Scientist: The target is a DUF7344 domain-containing protein from Halovivax, with this sequence: MGNGTSVDQVMEALQNGHRRRVLTAIQEDAPLSVADATRSVAGDSDCGEGRAASVRVMLHHAHLPKLEAMDYICWDREDGTISEGPAWNEIAPFVQQGDGIASEPPVDLLGE

The starting minibinder has this sequence: PSEAELERIIRELYREAKREVLAEERARAGGGPVDEDDVKHKTYDRIYEILKRRGMLAAARRLEEVYHKILEEEQ

Predicted complex (target, then binder):
């Protein structure tokens, strides 16, 4: 808390949609594999191997390292698992704020 | 084609695709900041699309591995 603006760090973590989806997936089902996180970000549509591969690359080289460096997640490369990090409680409230209540997914993309 | 040739092809496509994606993202941002992670993601997808259209399946299968190397080199 004392060595910076944790709000600024939270905002940086959440500004990318893929990072938001990873954090949501961790909140719901940690621990995750990178494959599980990839499916959460790329979607269940199985839009082709190319989309899954590009998401997997970006998680591995950009998003997971960034979230890990911010201490929001732990990434055990030997087990291949992703879980809540030491600072998880600082970002978790913000992951849920955009989704409404915590129980059911929103219908705002489907409804009017 | 050898693995070295496949990697060379991918790296050439990377330079060209990244330039194009950056130009498009800068235009879309209208002078605002560009998200470099989105650029990297869109660049990957563009290379993959080109390789598929050209029928270069061996290169397409190597793309993920080569892209990991490229991104490590840029960090």
């Amino acid at each position: 808390m004392g060595n910076g603006t944790s709000v600024d760090q939270v905002m940086e973590a959440l500004q990318n949609g893929h990072r938001r989806r990873v954090l949501t997936a961790i909140q719901e089902d940690a621990p995750l594999s990178v494959a599980d996180a990839t499916r959460s970000v790329a979607g269940d549509s199985d839009c082709g191997e190319g989309r899954a591969a590009s998401v997997r690359v970006m998680l591995h080289h950009a998003h997971l390292p960034k979230l890990e460096a911010m201490d929001y997640i732990c990434w055990d490369r030997e087990d291949g698992t992703i879980s809540e990090g030491p600072a998880w409680n600082e970002i978790a409230p913000f992951v849920q704020q955009g989704d409404g209540i915590a129980s059911e997914p929103p219908v705002d993309l489907l409804g009017e | 084609p050898s693995e070295a040739e496949l990697e060379r092809i991918i790296r050439e496509l990377y330079r060209e695709a990244k330039r194009e994606v950056l130009a498009e993202e800068r235009a879309r941002a209208g002078g605002g900041p560009v998200d470099e992670d989105d650029v990297k993601h869109k660049t990957y997808d563009r290379i993959y699309e080109i390789l598929k259209r050209r029928g270069m399946l061996a290169a397409a299968r190597r793309l993920e591995e080569v892209y990991h190397k490229i991104l490590e080199e840029e960090q």

Colleague: Every structure and outcome discussed here is a computed prediction, with no binding measurements behind it.

Scientist: What does Tyr44Met, in the binder's second helix, do to the starting design?

Colleague: Predicted affinity is higher. The tyrosine rests against target Ala53 and Ser54, and methionine keeps those contacts while also reaching Val57. A flexible, nonpolar chain probably suits this small patch better than a rigid ring. This design becomes the template, the best so far, on which replacements are made.

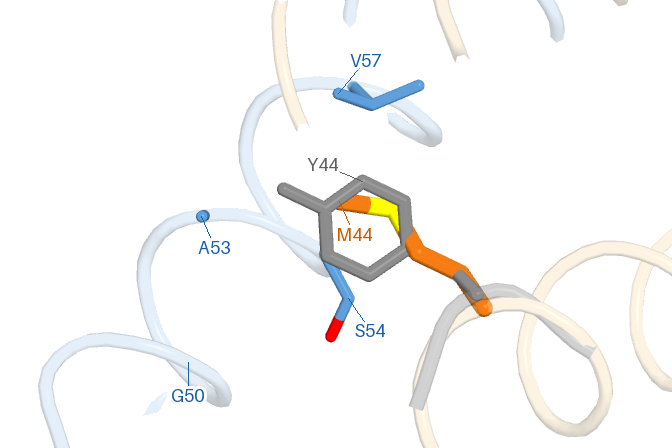
Tyr44Met beside target Gly50, Ala53, Ser54 and Val57, with the old side chain gray, the new one orange and target residues blue. These views use one predicted model apiece and draw its polar contacts as dashes; the description keeps to bonds found in a majority of the models.

Scientist: How about His41Gln, one turn earlier in that helix?

Colleague: That design is expected to be a stronger binder. Histidine hydrogen-bonds to target His18, Arg51 and Ser54. Glutamine gives up Arg51 but keeps the bonds to His18 and Ser54 and still lies against Val55 and Met58, while binder Asp37 gains contact with target Met58. The flexible amide may meet its partners at better angles. Gln41 joins the template.

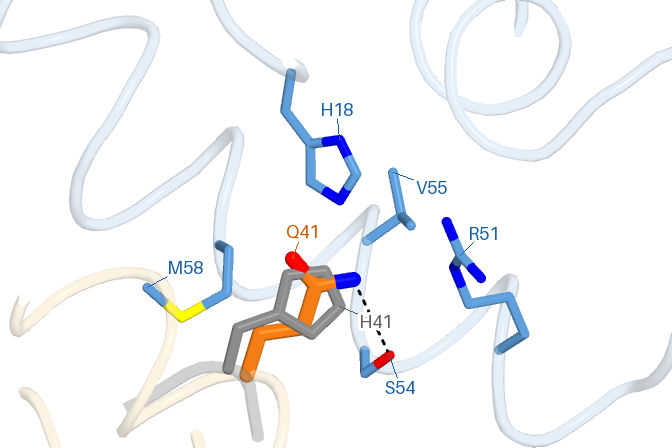
His41Gln among target His18, Arg51, Ser54, Val55 and Met58.

Scientist: What happens with Asp45Gly, also in the second helix?

Colleague: Predicted affinity is much lower. Aspartate hydrogen-bonds to target Ser54, whereas glycine makes no lasting contact, and binder Gln41 also loses touch with target Val55. Besides removing a polar partner, glycine may loosen the helix. The template keeps Asp45.

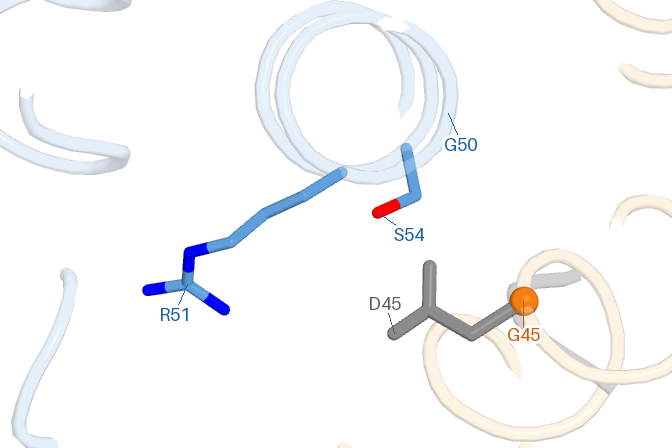
Asp45Gly near target Gly50, Arg51 and Ser54.

Scientist: And Asp37Ala, near the start of that helix?

Colleague: It is computed to be strongly unfavorable. Aspartate forms salt bridges with target Arg19 and Lys66, while alanine merely touches Ala62 and Lys66. The binder shifts, and its Asp35 takes over the salt bridges but releases target Asn16. Binder Lys40 also leaves target Met58, and binder Gln41 loses its bond to target His18. The charge at position 37 seems to keep the helix aligned, and Asp37 stays.

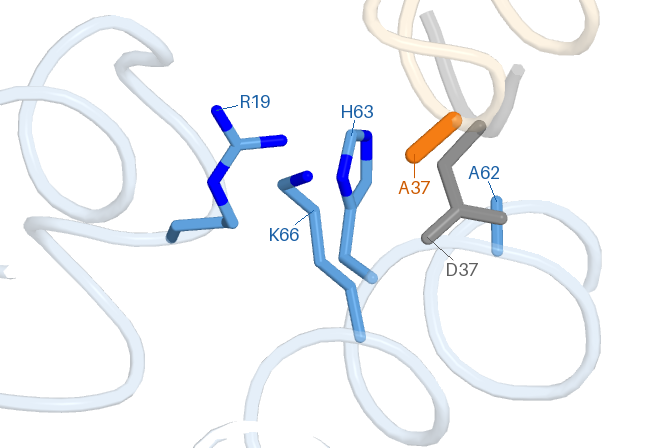
Asp37Ala with target Arg19, Ala62, His63 and Lys66, the old binder overlaid on the new pose.

Scientist: What about Asp35Pro, in the loop before that helix?

Colleague: This design is expected to be a far weaker binder than the template. Aspartate hydrogen-bonds to target Asn16, and proline finds no stable partner. Binder Asp38 also loses its bond to Asn16, and binder Asp37 its salt bridge to target Lys66. Proline's constrained backbone may disturb these neighbors, so the template retains Asp35.

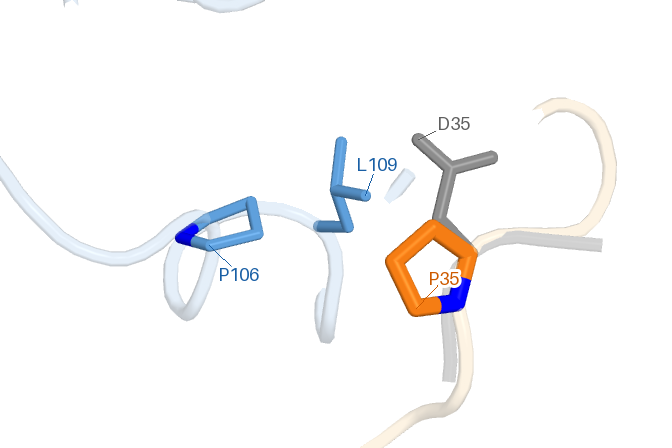
Asp35Pro with target Pro106 and Leu109, the old binder overlaid on the new pose.

Scientist: How does Tyr48Gln fare, further along the second helix?

Colleague: Predicted affinity is lower, so Tyr48 remains. Either side chain lies against target Gly50, and the contacts alone do not explain the difference. Possibly a flat ring covers the exposed backbone at a glycine better than glutamine can.

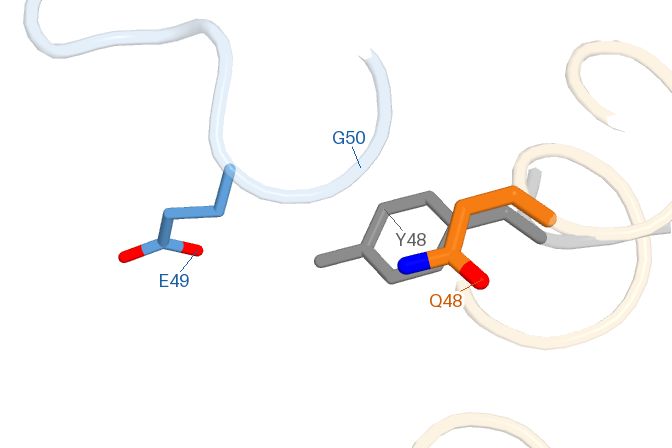
Tyr48Gln beside target Glu49 and Gly50.

Scientist: Suppose Lys40Arg, Gln41Met and Met44Ile in the second helix come together with Glu64Lys in the third?

Colleague: The combination is computed to be highly unfavorable. In the template, Lys40, Gln41 and Met44 cover the target helix from Ala53 to Met58, and Glu64 forms a salt bridge with target Arg56. The new design cannot be placed reliably on the target, so its contacts are unknown. Losing the Gln41 amide or putting a positive charge near Arg56 could hurt, but no single replacement can be blamed. None is kept.

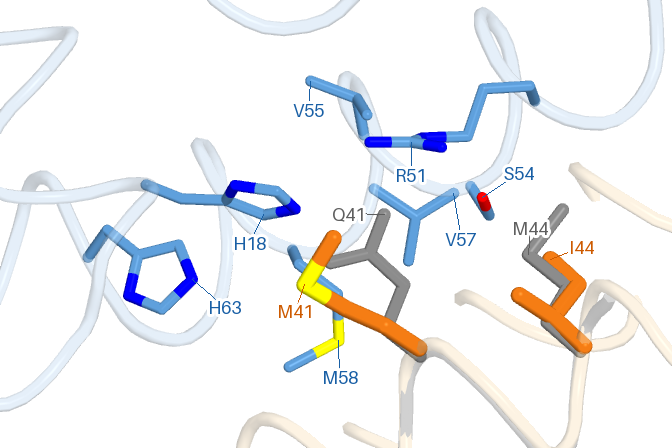
Gln41Met and Met44Ile overlaid on the template's pose, near target His18, Arg51, Ser54, Val55, Val57, Met58 and His63.

Scientist: What of Arg19Glu in the binder's first helix, Ile50Thr in the second, and Leu57Glu and His68Tyr in the third, all at once?

Colleague: Predicted affinity is higher, and all four enter the template. Binder positions 19, 50 and 57 have no persistent contact with the target before or after. Tyr68 sits against target Val57, His60 and His61 as histidine does, though without the hydrogen bond to His61. Meanwhile binder Glu72 gains a hydrogen bond to His61, and binder Gln75 settles against it. The larger ring may help, but so may the distant replacements, and the credit belongs to the set.

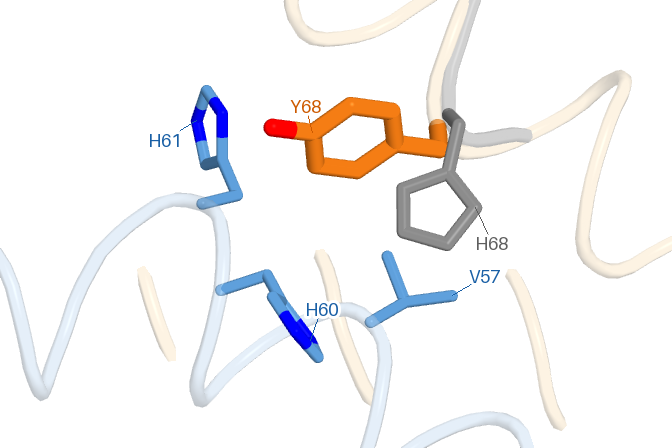
His68Tyr against target Val57, His60 and His61.

Scientist: Back in the second helix, what does Lys40Leu do?

Colleague: The design is expected to be a weaker binder, and Lys40 stays. Lysine touches target Met58 and hydrogen-bonds to His61, while leucine keeps only Met58. Nearby contacts rearrange: binder Met44 trades target Ala53 for Met58, and binder Asp38 loses its bond to target Asn16. The cost may come from a branched side chain unsettling its neighbors.

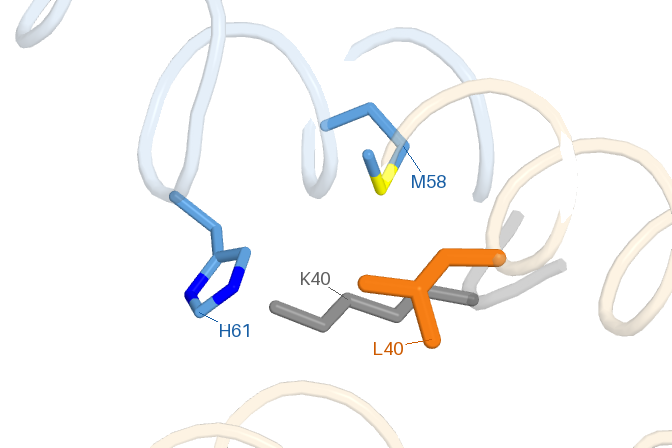
Lys40Leu beside target Met58 and His61.

Scientist: How does Asp37Glu compare with the template?

Colleague: It is computed to be unfavorable. Glutamate preserves the salt bridges to target Arg19 and Lys66 and the contacts with Met58 and His63, and adds Ala62, so no lost contact accounts for the result. The longer chain may fit the spacing less comfortably or give up more freedom on binding. Asp37 is retained.

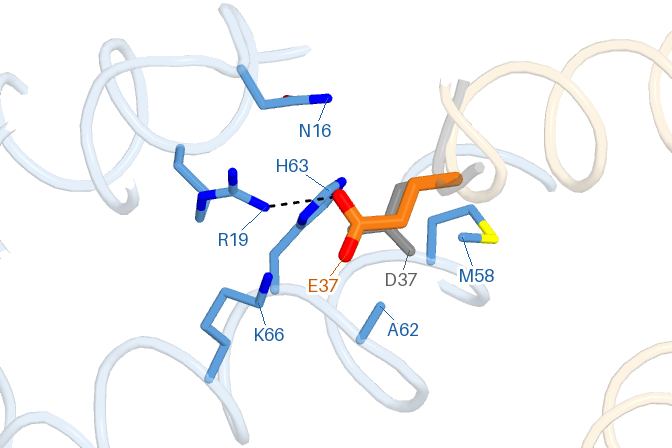
Asp37Glu among target Asn16, Arg19, Met58, Ala62, His63 and Lys66.

Scientist: And Glu64Trp, in the third helix?

Colleague: Predicted affinity is lower. Glutamate lies against target Ala53 and Val57 and pairs with Arg56. Tryptophan spreads further, onto Gly50 and Ser54, but forfeits the salt bridge, and binder Glu72 loses its bond to target His61. The added surface apparently does not repay those polar losses, so Glu64 stays.

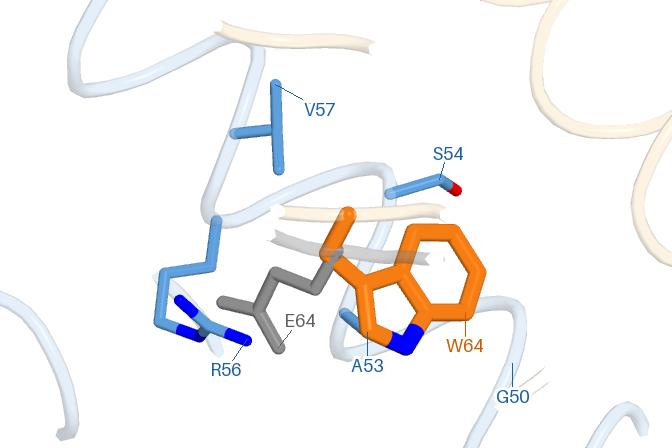
Glu64Trp with target Gly50, Ala53, Ser54, Arg56 and Val57.

Scientist: What comes of Leu71Phe, toward the end of that helix?

Colleague: This one is expected to be a weaker binder. Leucine touches target His61, and phenylalanine reaches Val57 and Met58 as well. Binder Tyr68 gains a hydrogen bond to target His60, but those from binder Glu72 to target His61 and from binder Asp38 to target Asn16 disappear. The ring may win its contacts by displacing a better arrangement. The template keeps Leu71.

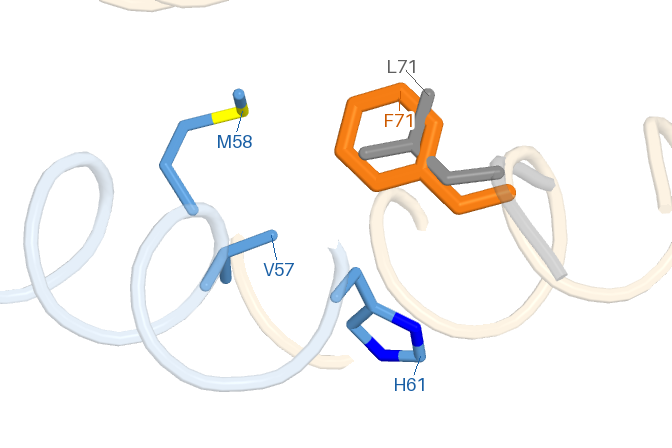
Leu71Phe near target Val57, Met58 and His61.

Scientist: What is the effect of Asp38Glu, early in the second helix?

Colleague: Predicted affinity is essentially unchanged. Aspartate hydrogen-bonds to target Asn16, whereas glutamate only grazes it, which suggests that this bond contributes little by itself. Asp38 remains in the template.

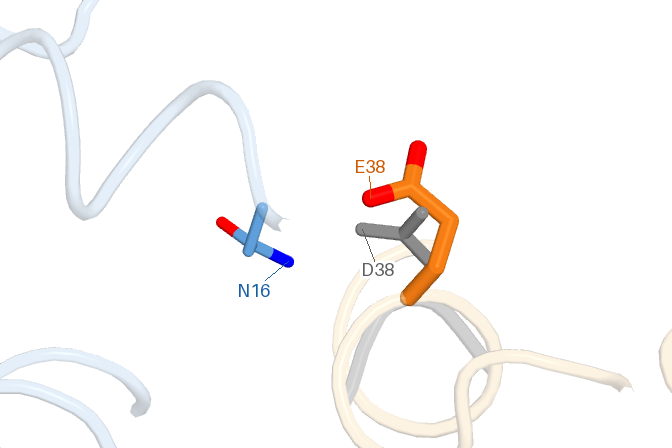
Asp38Glu beside target Asn16.

Scientist: What if Gln41Leu, Met44His and Asp45Tyr in the second helix are combined with Glu64Arg in the third?

Colleague: That design is expected to be a much weaker binder. In the template, Gln41 bonds to target His18 and Ser54, Met44 covers the patch around target Val57, and Asp45 and Glu64 pair with target Arg51 and Arg56, respectively. No dependable binding arrangement emerges after the replacements. Removing the acids that face those arginines is a plausible cause, though the four effects cannot be separated. The template stands.

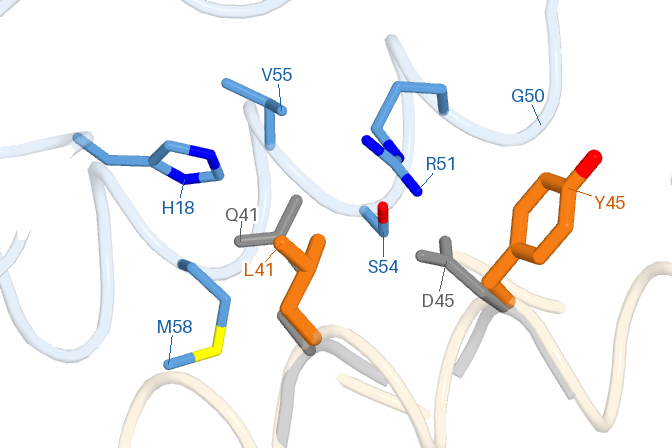
Gln41Leu and Asp45Tyr overlaid on the template's pose, near target His18, Gly50, Arg51, Ser54, Val55 and Met58.

Scientist: How does Glu64Tyr turn out?

Colleague: It is computed to be strongly unfavorable, and Glu64 is kept. Tyrosine maintains contact with target Ala53 and Val57 but loses the salt bridge to Arg56, and binder Glu72 again releases its bond to target His61. Tyrosine thus shares tryptophan's losses without reaching additional target residues, which may be why it fares worse.

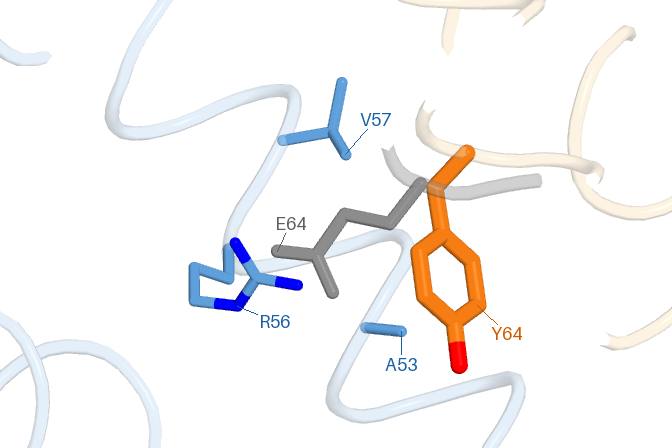
Glu64Tyr with target Ala53, Arg56 and Val57.

Scientist: And Lys40Ala, in the second helix?

Colleague: The replacement is computed to be roughly neutral. Alanine still touches target Met58, although the hydrogen bonds to target His61 from binder positions 40 and 72 are gone. Lysine's bond therefore looks dispensable, supporting the idea that leucine's difficulty here is its shape. The template still carries Lys40.

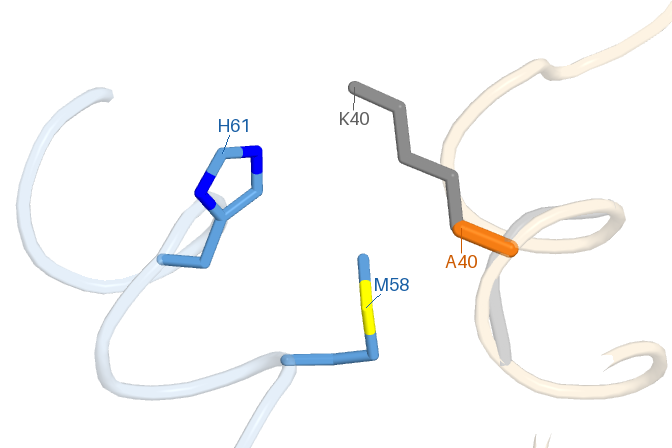
Lys40Ala beside target Met58 and His61.

Scientist: What does Leu71Ala do in the third helix?

Colleague: Predicted affinity is far lower, so Leu71 stays. Like leucine, alanine touches target His61, and it even adds a backbone hydrogen bond there. However, binder Glu72 loses its bond to His61, and binder Met44 trades target Ala53 for Met58. These changes hardly explain so large a drop. With phenylalanine also unfavorable, leucine may simply have the size that fills this space best.

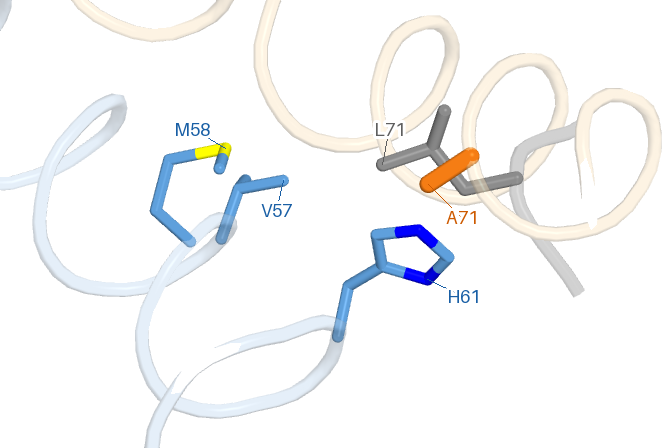
Leu71Ala near target Val57, Met58 and His61.

Scientist: Which design is best overall?

Colleague: It is the template carrying Arg19Glu, His41Gln, Tyr44Met, Ile50Thr, Leu57Glu and His68Tyr. Its predicted affinity is much higher than the starting design's, and its interface is modelled with confidence. Its sequence is: PSEAELERIIRELYREAKEEVLAEERARAGGGPVDEDDVKQKTMDRIYETLKRRGMEAAARRLEEVYYKILEEEQ

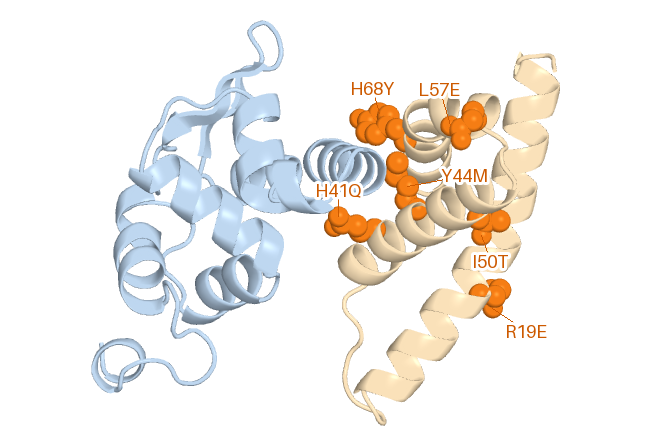
The final complex, with the target pale blue, the binder pale orange and side chains that differ from the start as orange spheres.

Scientist: So what does this target want from a binder?

Colleague: The predictions favor acidic side chains around a modest nonpolar center. Binder Asp37 pairs with target Arg19 and Lys66, Asp45 with target Arg51, and Glu64 with target Arg56, while Asp35 in the loop bonds to target Asn16. Length matters at position 37, where aspartate is preferred to glutamate.

In the center, they favor an amide at binder position 41, for target His18 and Ser54, and a flexible methionine at 44, for target Ala53, Ser54 and Val57. Binder Tyr48 covers target Gly50, and the medium-sized Leu71 meets target His61 alongside binder Tyr68, Glu72 and Gln75, though Tyr68 is supported only as part of a group.

Binder position 38 tolerates glutamate, and 40 tolerates alanine but not leucine. The predictions argue against proline at 35, glycine at 45, glutamine at 48, alanine or phenylalanine at 71, and giving up the negative charge at 37 or 64, even for a side chain that touches more of the target.